The binder covers a helical surface of a bacteriocin immunity protein from Companilactobacillus, where leucine and aromatic side chains lie among polar and charged ones. Every structure and outcome here is computed, and none rests on a measurement.

Target sequence: MDKNELMKLIDNAAQDENVKNDQGLFSALLLAYKNLDDGKEFRDVVRKLGGVISTYLMTHQYKAPNDLMVLAKAVQADDQKFWKGTGISHLFW

Starting minibinder, 67 residues: SPEEEREKSERFAELLREGISKNKVLLLGPPEEHRKAGLTPEQIRQFIVAGTAALEDTERRLAAAAQ

In silico complex, binder last:
Amino acid sequence: MDKNELMKLIDNAAQDENVKNDQGLFSALLLAYKNLDDGKEFRDVVRKLGGVISTYLMTHQYKAPNDLMVLAKAVQADDQKFWKGTGISHLFW
Amino acid sequence: SPEEEREKSERFAELLREGISKNKVLLLGPPEEHRKAGLTPEQIRQFIVAGTAALEDTERRLAAAAQ
Repeated sequence: MDKNELMKLIDNAAQDENVKNDQGLFSALLLAYKNLDDGKEFRDVVRKLGGVISTYLMTHQYKAPNDLMVLAKAVQADDQKFWKGTGISHLFW
Repeated sequence: SPEEEREKSERFAELLREGISKNKVLLLGPPEEHRKAGLTPEQIRQFIVAGTAALEDTERRLAAAAQ
């Protein structure tokens, strides 16, 4: 997955009204988008984003809007080591 | 394509305006609302600063592309 593809997935997730209502998640998505556009280290952005998404999933009974789940799946594929530690990697098999 | 890049920048600018507005409202509210959102006042302020700078940068790019 390249940065332009990730930025598109972030933009799609950020449009969802449930995502916008989670101010921590929404803020993190917007900053991740800007950091990618600025050329920040791709893996650092993906790692931070994975942490925020996993927190959202754990606090929402692993239920999330479709566009956020698409983003979560893409982030998990790029950093499988992180997601193994969260215990949710089986949701994306 | 130049049109696709412009549309992405316009959408992102709108998202940034919305995020900045929500964080400003949150910052003015009581600490309980900050904790419910899972944010510290420092994180809220940091987003307002960083988001405002990002919005200004995005608007500059849109203005330059429109000339």

Each variant makes one change to the parent sequence, the best design so far, and is compared with it.

Before I put L16V on the order sheet, is it predicted to hurt binding?

Result: Yes, predicted binding suffers badly. In the binder's first helix, L16 rests against target L30. With valine, the binder cannot be placed reliably, perhaps because the shorter, beta-branched side chain reaches less far and suits a helix less well.

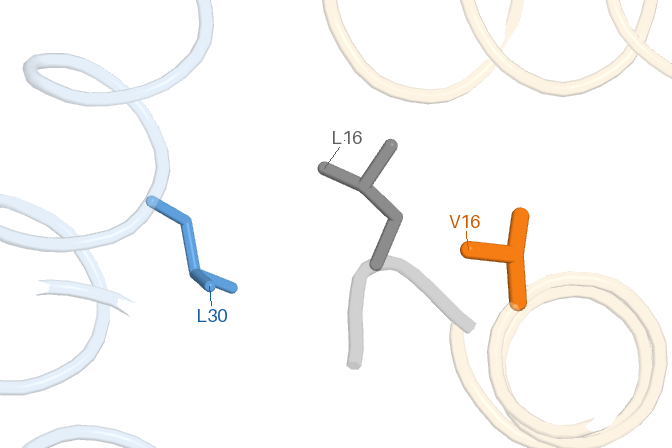
L16V overlaid on the parent's pose near target L30, with the old side chain gray, the new one orange and target residues blue. Dashes in these pictures mark polar contacts in a single prediction; the text goes by what most predictions agree on, which may be fewer bonds.

Does F12K affect how the binder is expected to bind?

Result: It seems to: predicted binding weakens sharply. Binder F12, in the first helix, lies against target L30, Y33 and K34. Lysine leaves the binding geometry uncertain. It removes a broad nonpolar ring and brings a positive charge near target K34, and either could be costly.

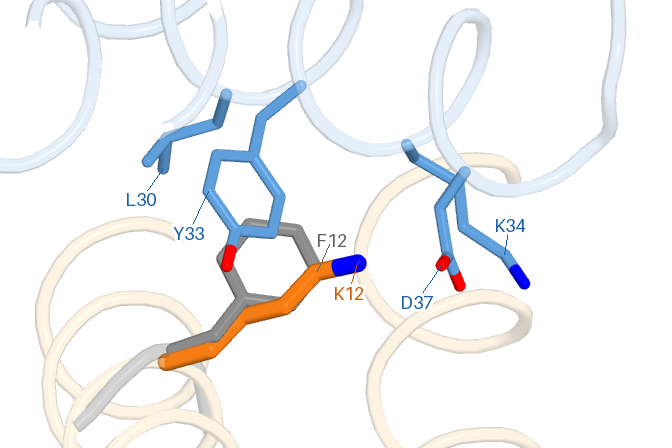
F12K overlaid on the parent's pose, with target L30, Y33, K34 and D37.

How would you characterise the binding outcome of A54L?

Result: Impaired binding is predicted. Binder A54, in the third helix, sits against target K34, and the leucine variant has no dependable placement. Alanine's methyl group may fit a space that leucine overfills.

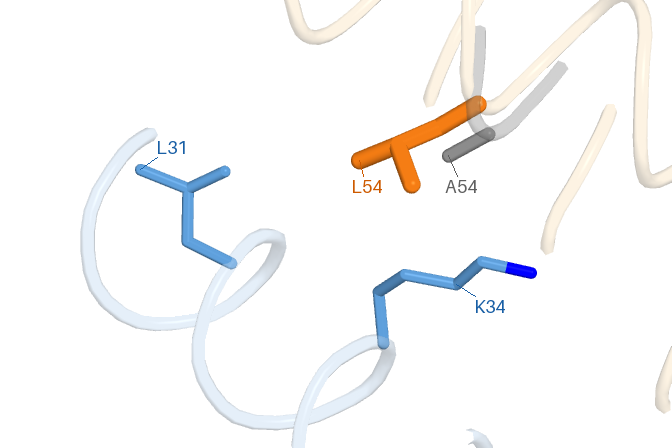
A54L beside target L31 and K34.

Before I order N23Y, should I expect it to hurt binding?

Result: No, it is predicted to help. Binder N23, in the first helix, hydrogen-bonds to target S27. Tyrosine keeps that bond, adds one to the backbone of target Q23 and lies against both residues. Elsewhere, binder R61 gains a salt bridge to target D38, while binder E18 loses its packing against target F26, and binder L26 and L39 lose theirs against target Q23. The new backbone bond may help outweigh those losses. N23Y enters the parent sequence.

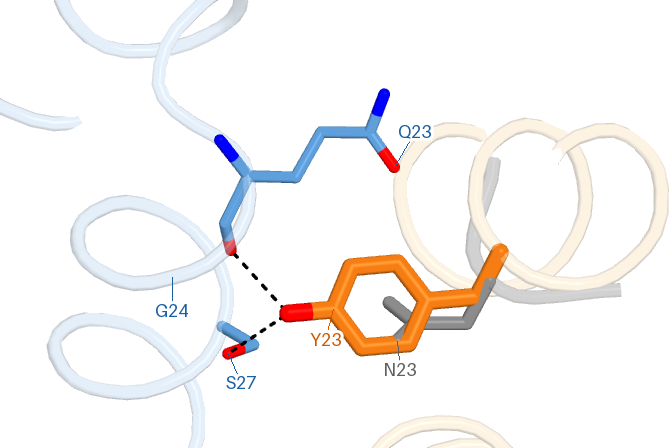
N23Y with target Q23, G24 and S27.

Can you tell me whether D57R affects binding?

Result: It appears to: modelled binding is far weaker. Binder D57, in the third helix, touches target K34 and forms a salt bridge with it, although it also lies near the negative target D38. Arginine might seem a good partner for D38, but no reliable complex emerges. Turning the attraction to K34 into repulsion probably matters more.

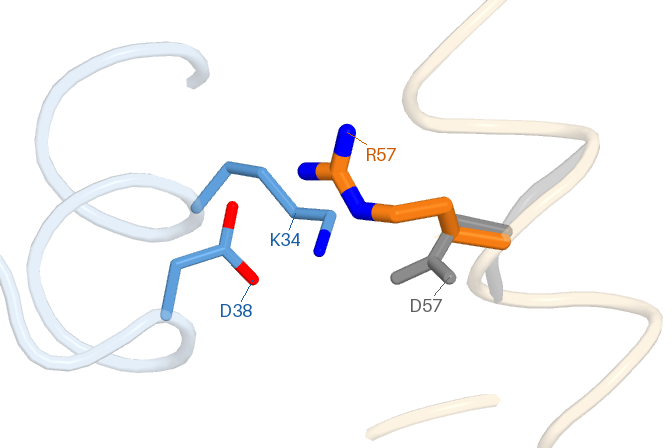
D57R overlaid on the parent's pose, with target K34 and D38.

What is the binding outcome of L16T?

Result: Severely impaired binding is predicted. The contact between binder L16 and target L30 is nonpolar, and with threonine the binder's position is uncertain. Threonine shares valine's short, branched shape and adds a hydroxyl, so both results suggest a need for leucine's reach or its preference for helices.

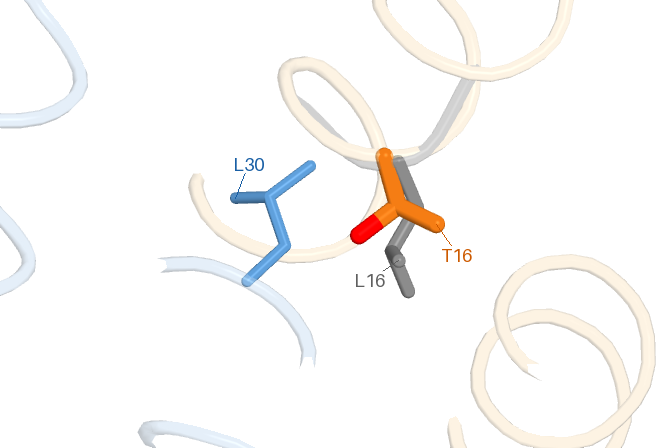
L16T overlaid on the parent's pose beside target L30.

Before F12L goes on the order sheet, does it look harmful to binding?

Result: Yes, computed binding suffers greatly. No trustworthy arrangement replaces the one in which binder F12 spans target L30, Y33 and K34. Leucine is also nonpolar, so the size and flatness of the ring probably count.

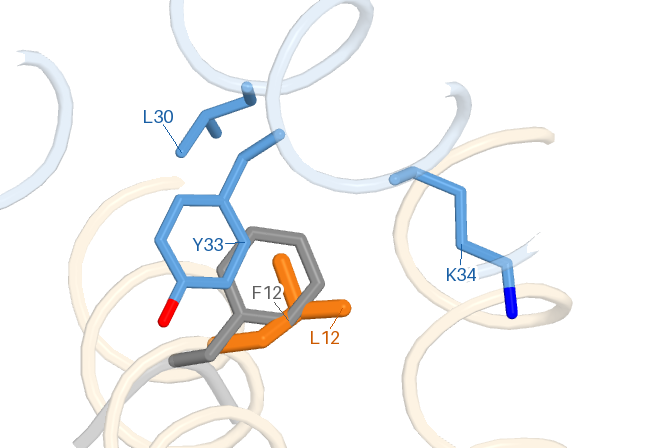
F12L with target L30, Y33 and K34.

Does L15I make a difference to binding?

Result: It seems to: predicted binding falls steeply. Binder L15, in the first helix, nestles among target A14, F26 and L30. Isoleucine has the same atoms, yet gives no convincing fit. Its branch lies closer to the backbone, which may be a poor shape for this nonpolar patch.

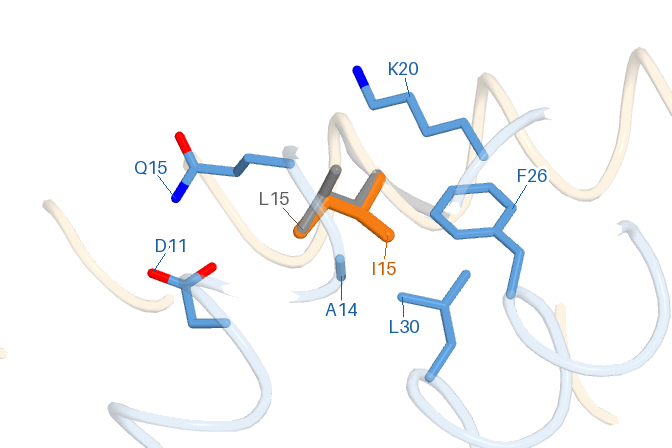
L15I overlaid on the parent's pose, with target residues including A14, F26 and L30.

How would you describe binding after K22Q?

Result: Improved binding is predicted. In the parent sequence, first-helix K22 only grazes target K20, N21 and Q23, whereas glutamine settles against target F26. That contact may explain the gain, along with the removal of a positive charge near target K20. K22Q joins N23Y in the parent sequence.

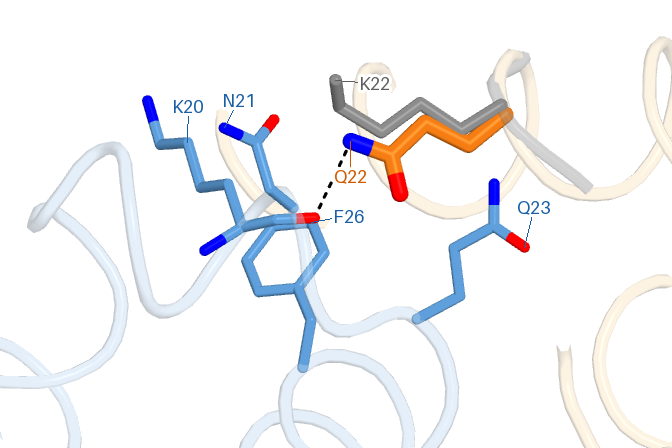
K22Q with target K20, N21, Q23 and F26.

If I order F47L, should I expect binding to suffer?

Result: Yes, the predicted loss is large. From the third helix, binder F47 covers target S27, L30 and L31. The leucine variant cannot be positioned with confidence, plausibly because a smaller side chain cannot span the same stretch of target helix.

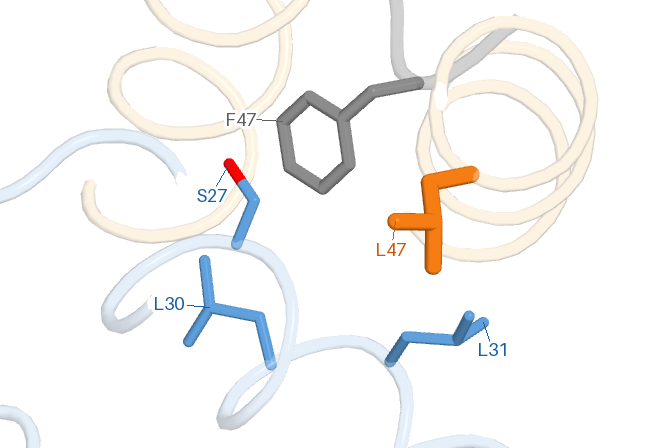
F47L with target S27, L30 and L31.

Does A54I affect how the binder holds the target?

Result: Apparently so: computed binding weakens greatly. Where binder A54 fits against target K34, isoleucine leaves the complex ill defined. As with leucine, crowding is a reasonable explanation, and isoleucine also favors a helix less than alanine does.

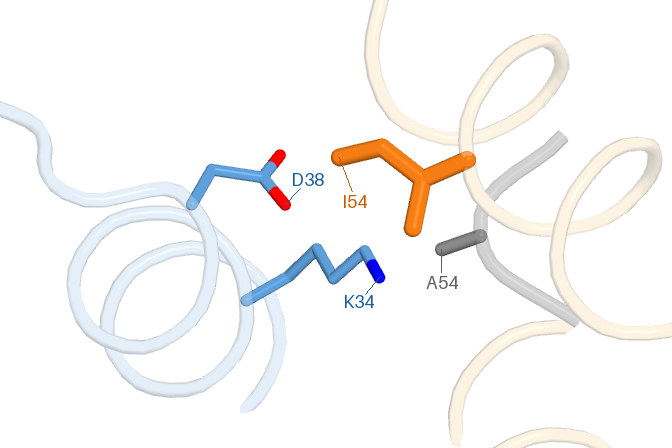
A54I beside target K34 and D38.

How would you characterise the binding outcome of Q22M?

Result: Strongly impaired binding is predicted. Binder Q22 lies against target F26, and so does methionine, so the contacts do not explain the loss. A neutral polar amide may simply suit this site better.

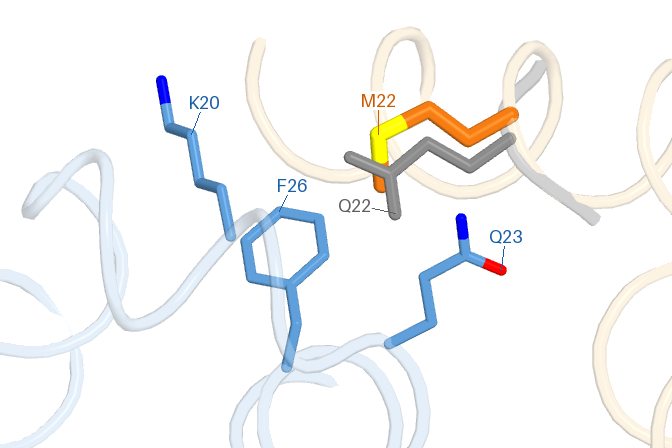
Q22M with target K20, Q23 and F26.

Before I add F12N to the order, is it likely to hurt binding?

Result: Yes, modelled binding suffers heavily. Small, polar asparagine is unlikely to cover target L30, Y33 and K34 as binder F12 does, and no clear binding mode emerges. Charged, aliphatic and polar replacements all fare poorly, which points to the aromatic ring itself.

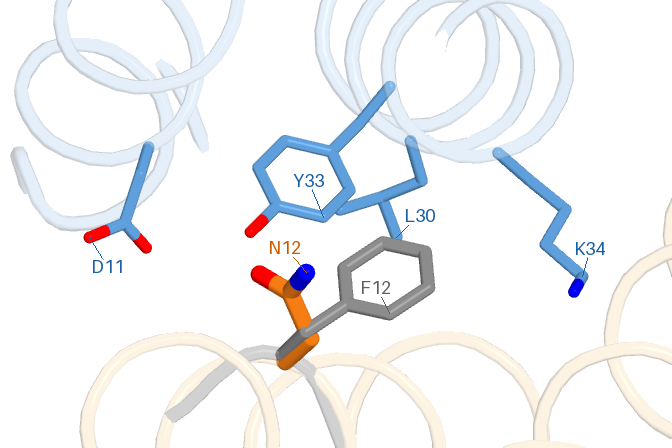
F12N overlaid on the parent's pose, with target D11, L30, Y33 and K34.

Can you tell me whether A54S alters binding?

Result: It seems to: predicted binding is much weaker. Serine is barely larger than binder A54, which touches target K34, yet the binder's placement again becomes unreliable. Bulk alone is therefore an unlikely explanation. The site appears to favor a residue that is at once small, nonpolar and comfortable in a helix.

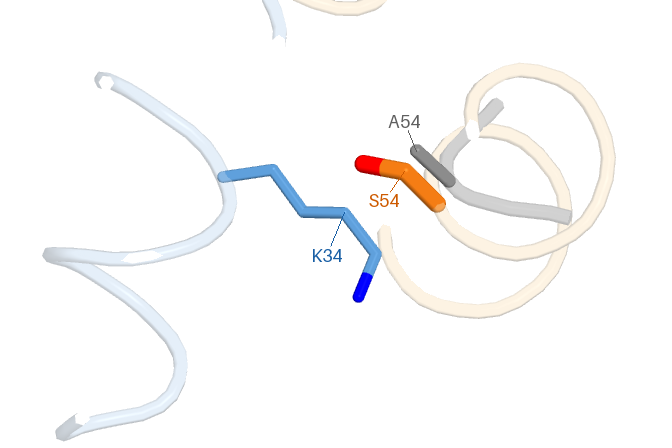
A54S beside target K34.

What binding outcome do you expect from L26R?

Result: Greatly impaired binding is predicted. Binder L26, in the first helix, only brushes target Q23, while arginine presses against it and forms a hydrogen bond. Binder Q22 also gains contact with that residue, but packing is lost between binder L15 and target Q15 and between binder D57 and target K34. The local gain may come at the expense of the wider fit, though the contacts do not clearly explain so large a drop.

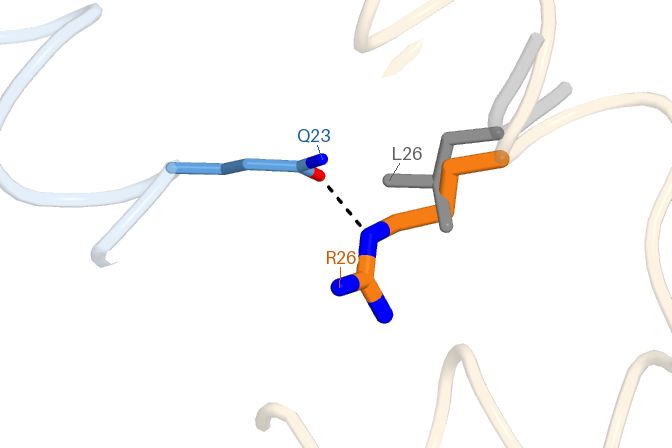
L26R beside target Q23.

Before I put Y23Q on the order sheet, is it predicted to hurt binding?

Result: No, predicted binding improves greatly. Glutamine at binder position 23 keeps the hydrogen bond to the backbone of target Q23, while giving up tyrosine's bond to target S27 and its packing against both residues. Binder Q22 and L26 now rest against target Q23, and binder L39, in a loop, meets target G24. The slimmer side chain may preserve the useful bond while letting its neighbors move closer. Y23Q is kept.

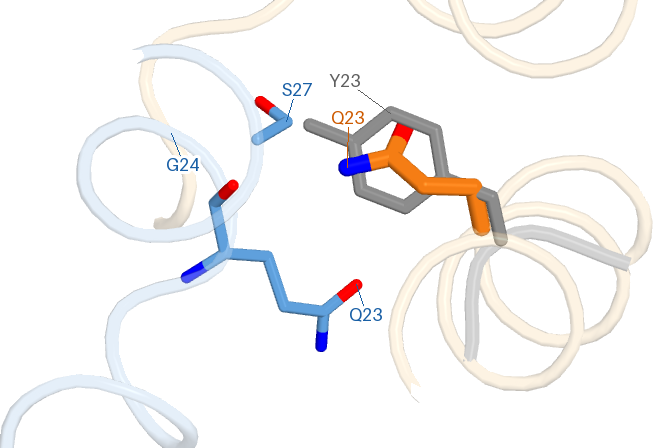
Y23Q with target Q23, G24 and S27.

The best design overall carries K22Q and N23Q relative to the start, and is predicted to bind far better than the starting design, with a confidently modelled interface.

Final sequence: SPEEEREKSERFAELLREGISQQKVLLLGPPEEHRKAGLTPEQIRQFIVAGTAALEDTERRLAAAAQ

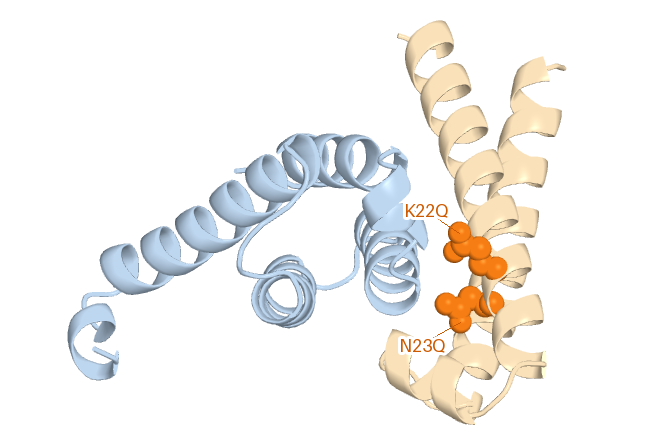
The final complex, with the target pale blue, the binder pale orange and the side chains changed by K22Q and N23Q as orange spheres.

For this target, the predictions favor a closely fitted nonpolar core around target L30, made of binder F12, L15, L16 and F47. They favor keeping the rings at 12 and 47 and the leucines at 15 and 16, since even similar nonpolar replacements fare much worse. Against target K34, they favor a small alanine at binder position 54 and a negative charge at 57.

Near target K20, Q23 and F26, they favor neutral, polar glutamines at binder positions 22 and 23, which in the final model hydrogen-bond to the backbone of target K20 and Q23 respectively. They argue against shrinking or reshaping the core side chains, adding bulk or a hydroxyl at binder position 54, placing methionine at 22, or placing arginine at 26 or 57.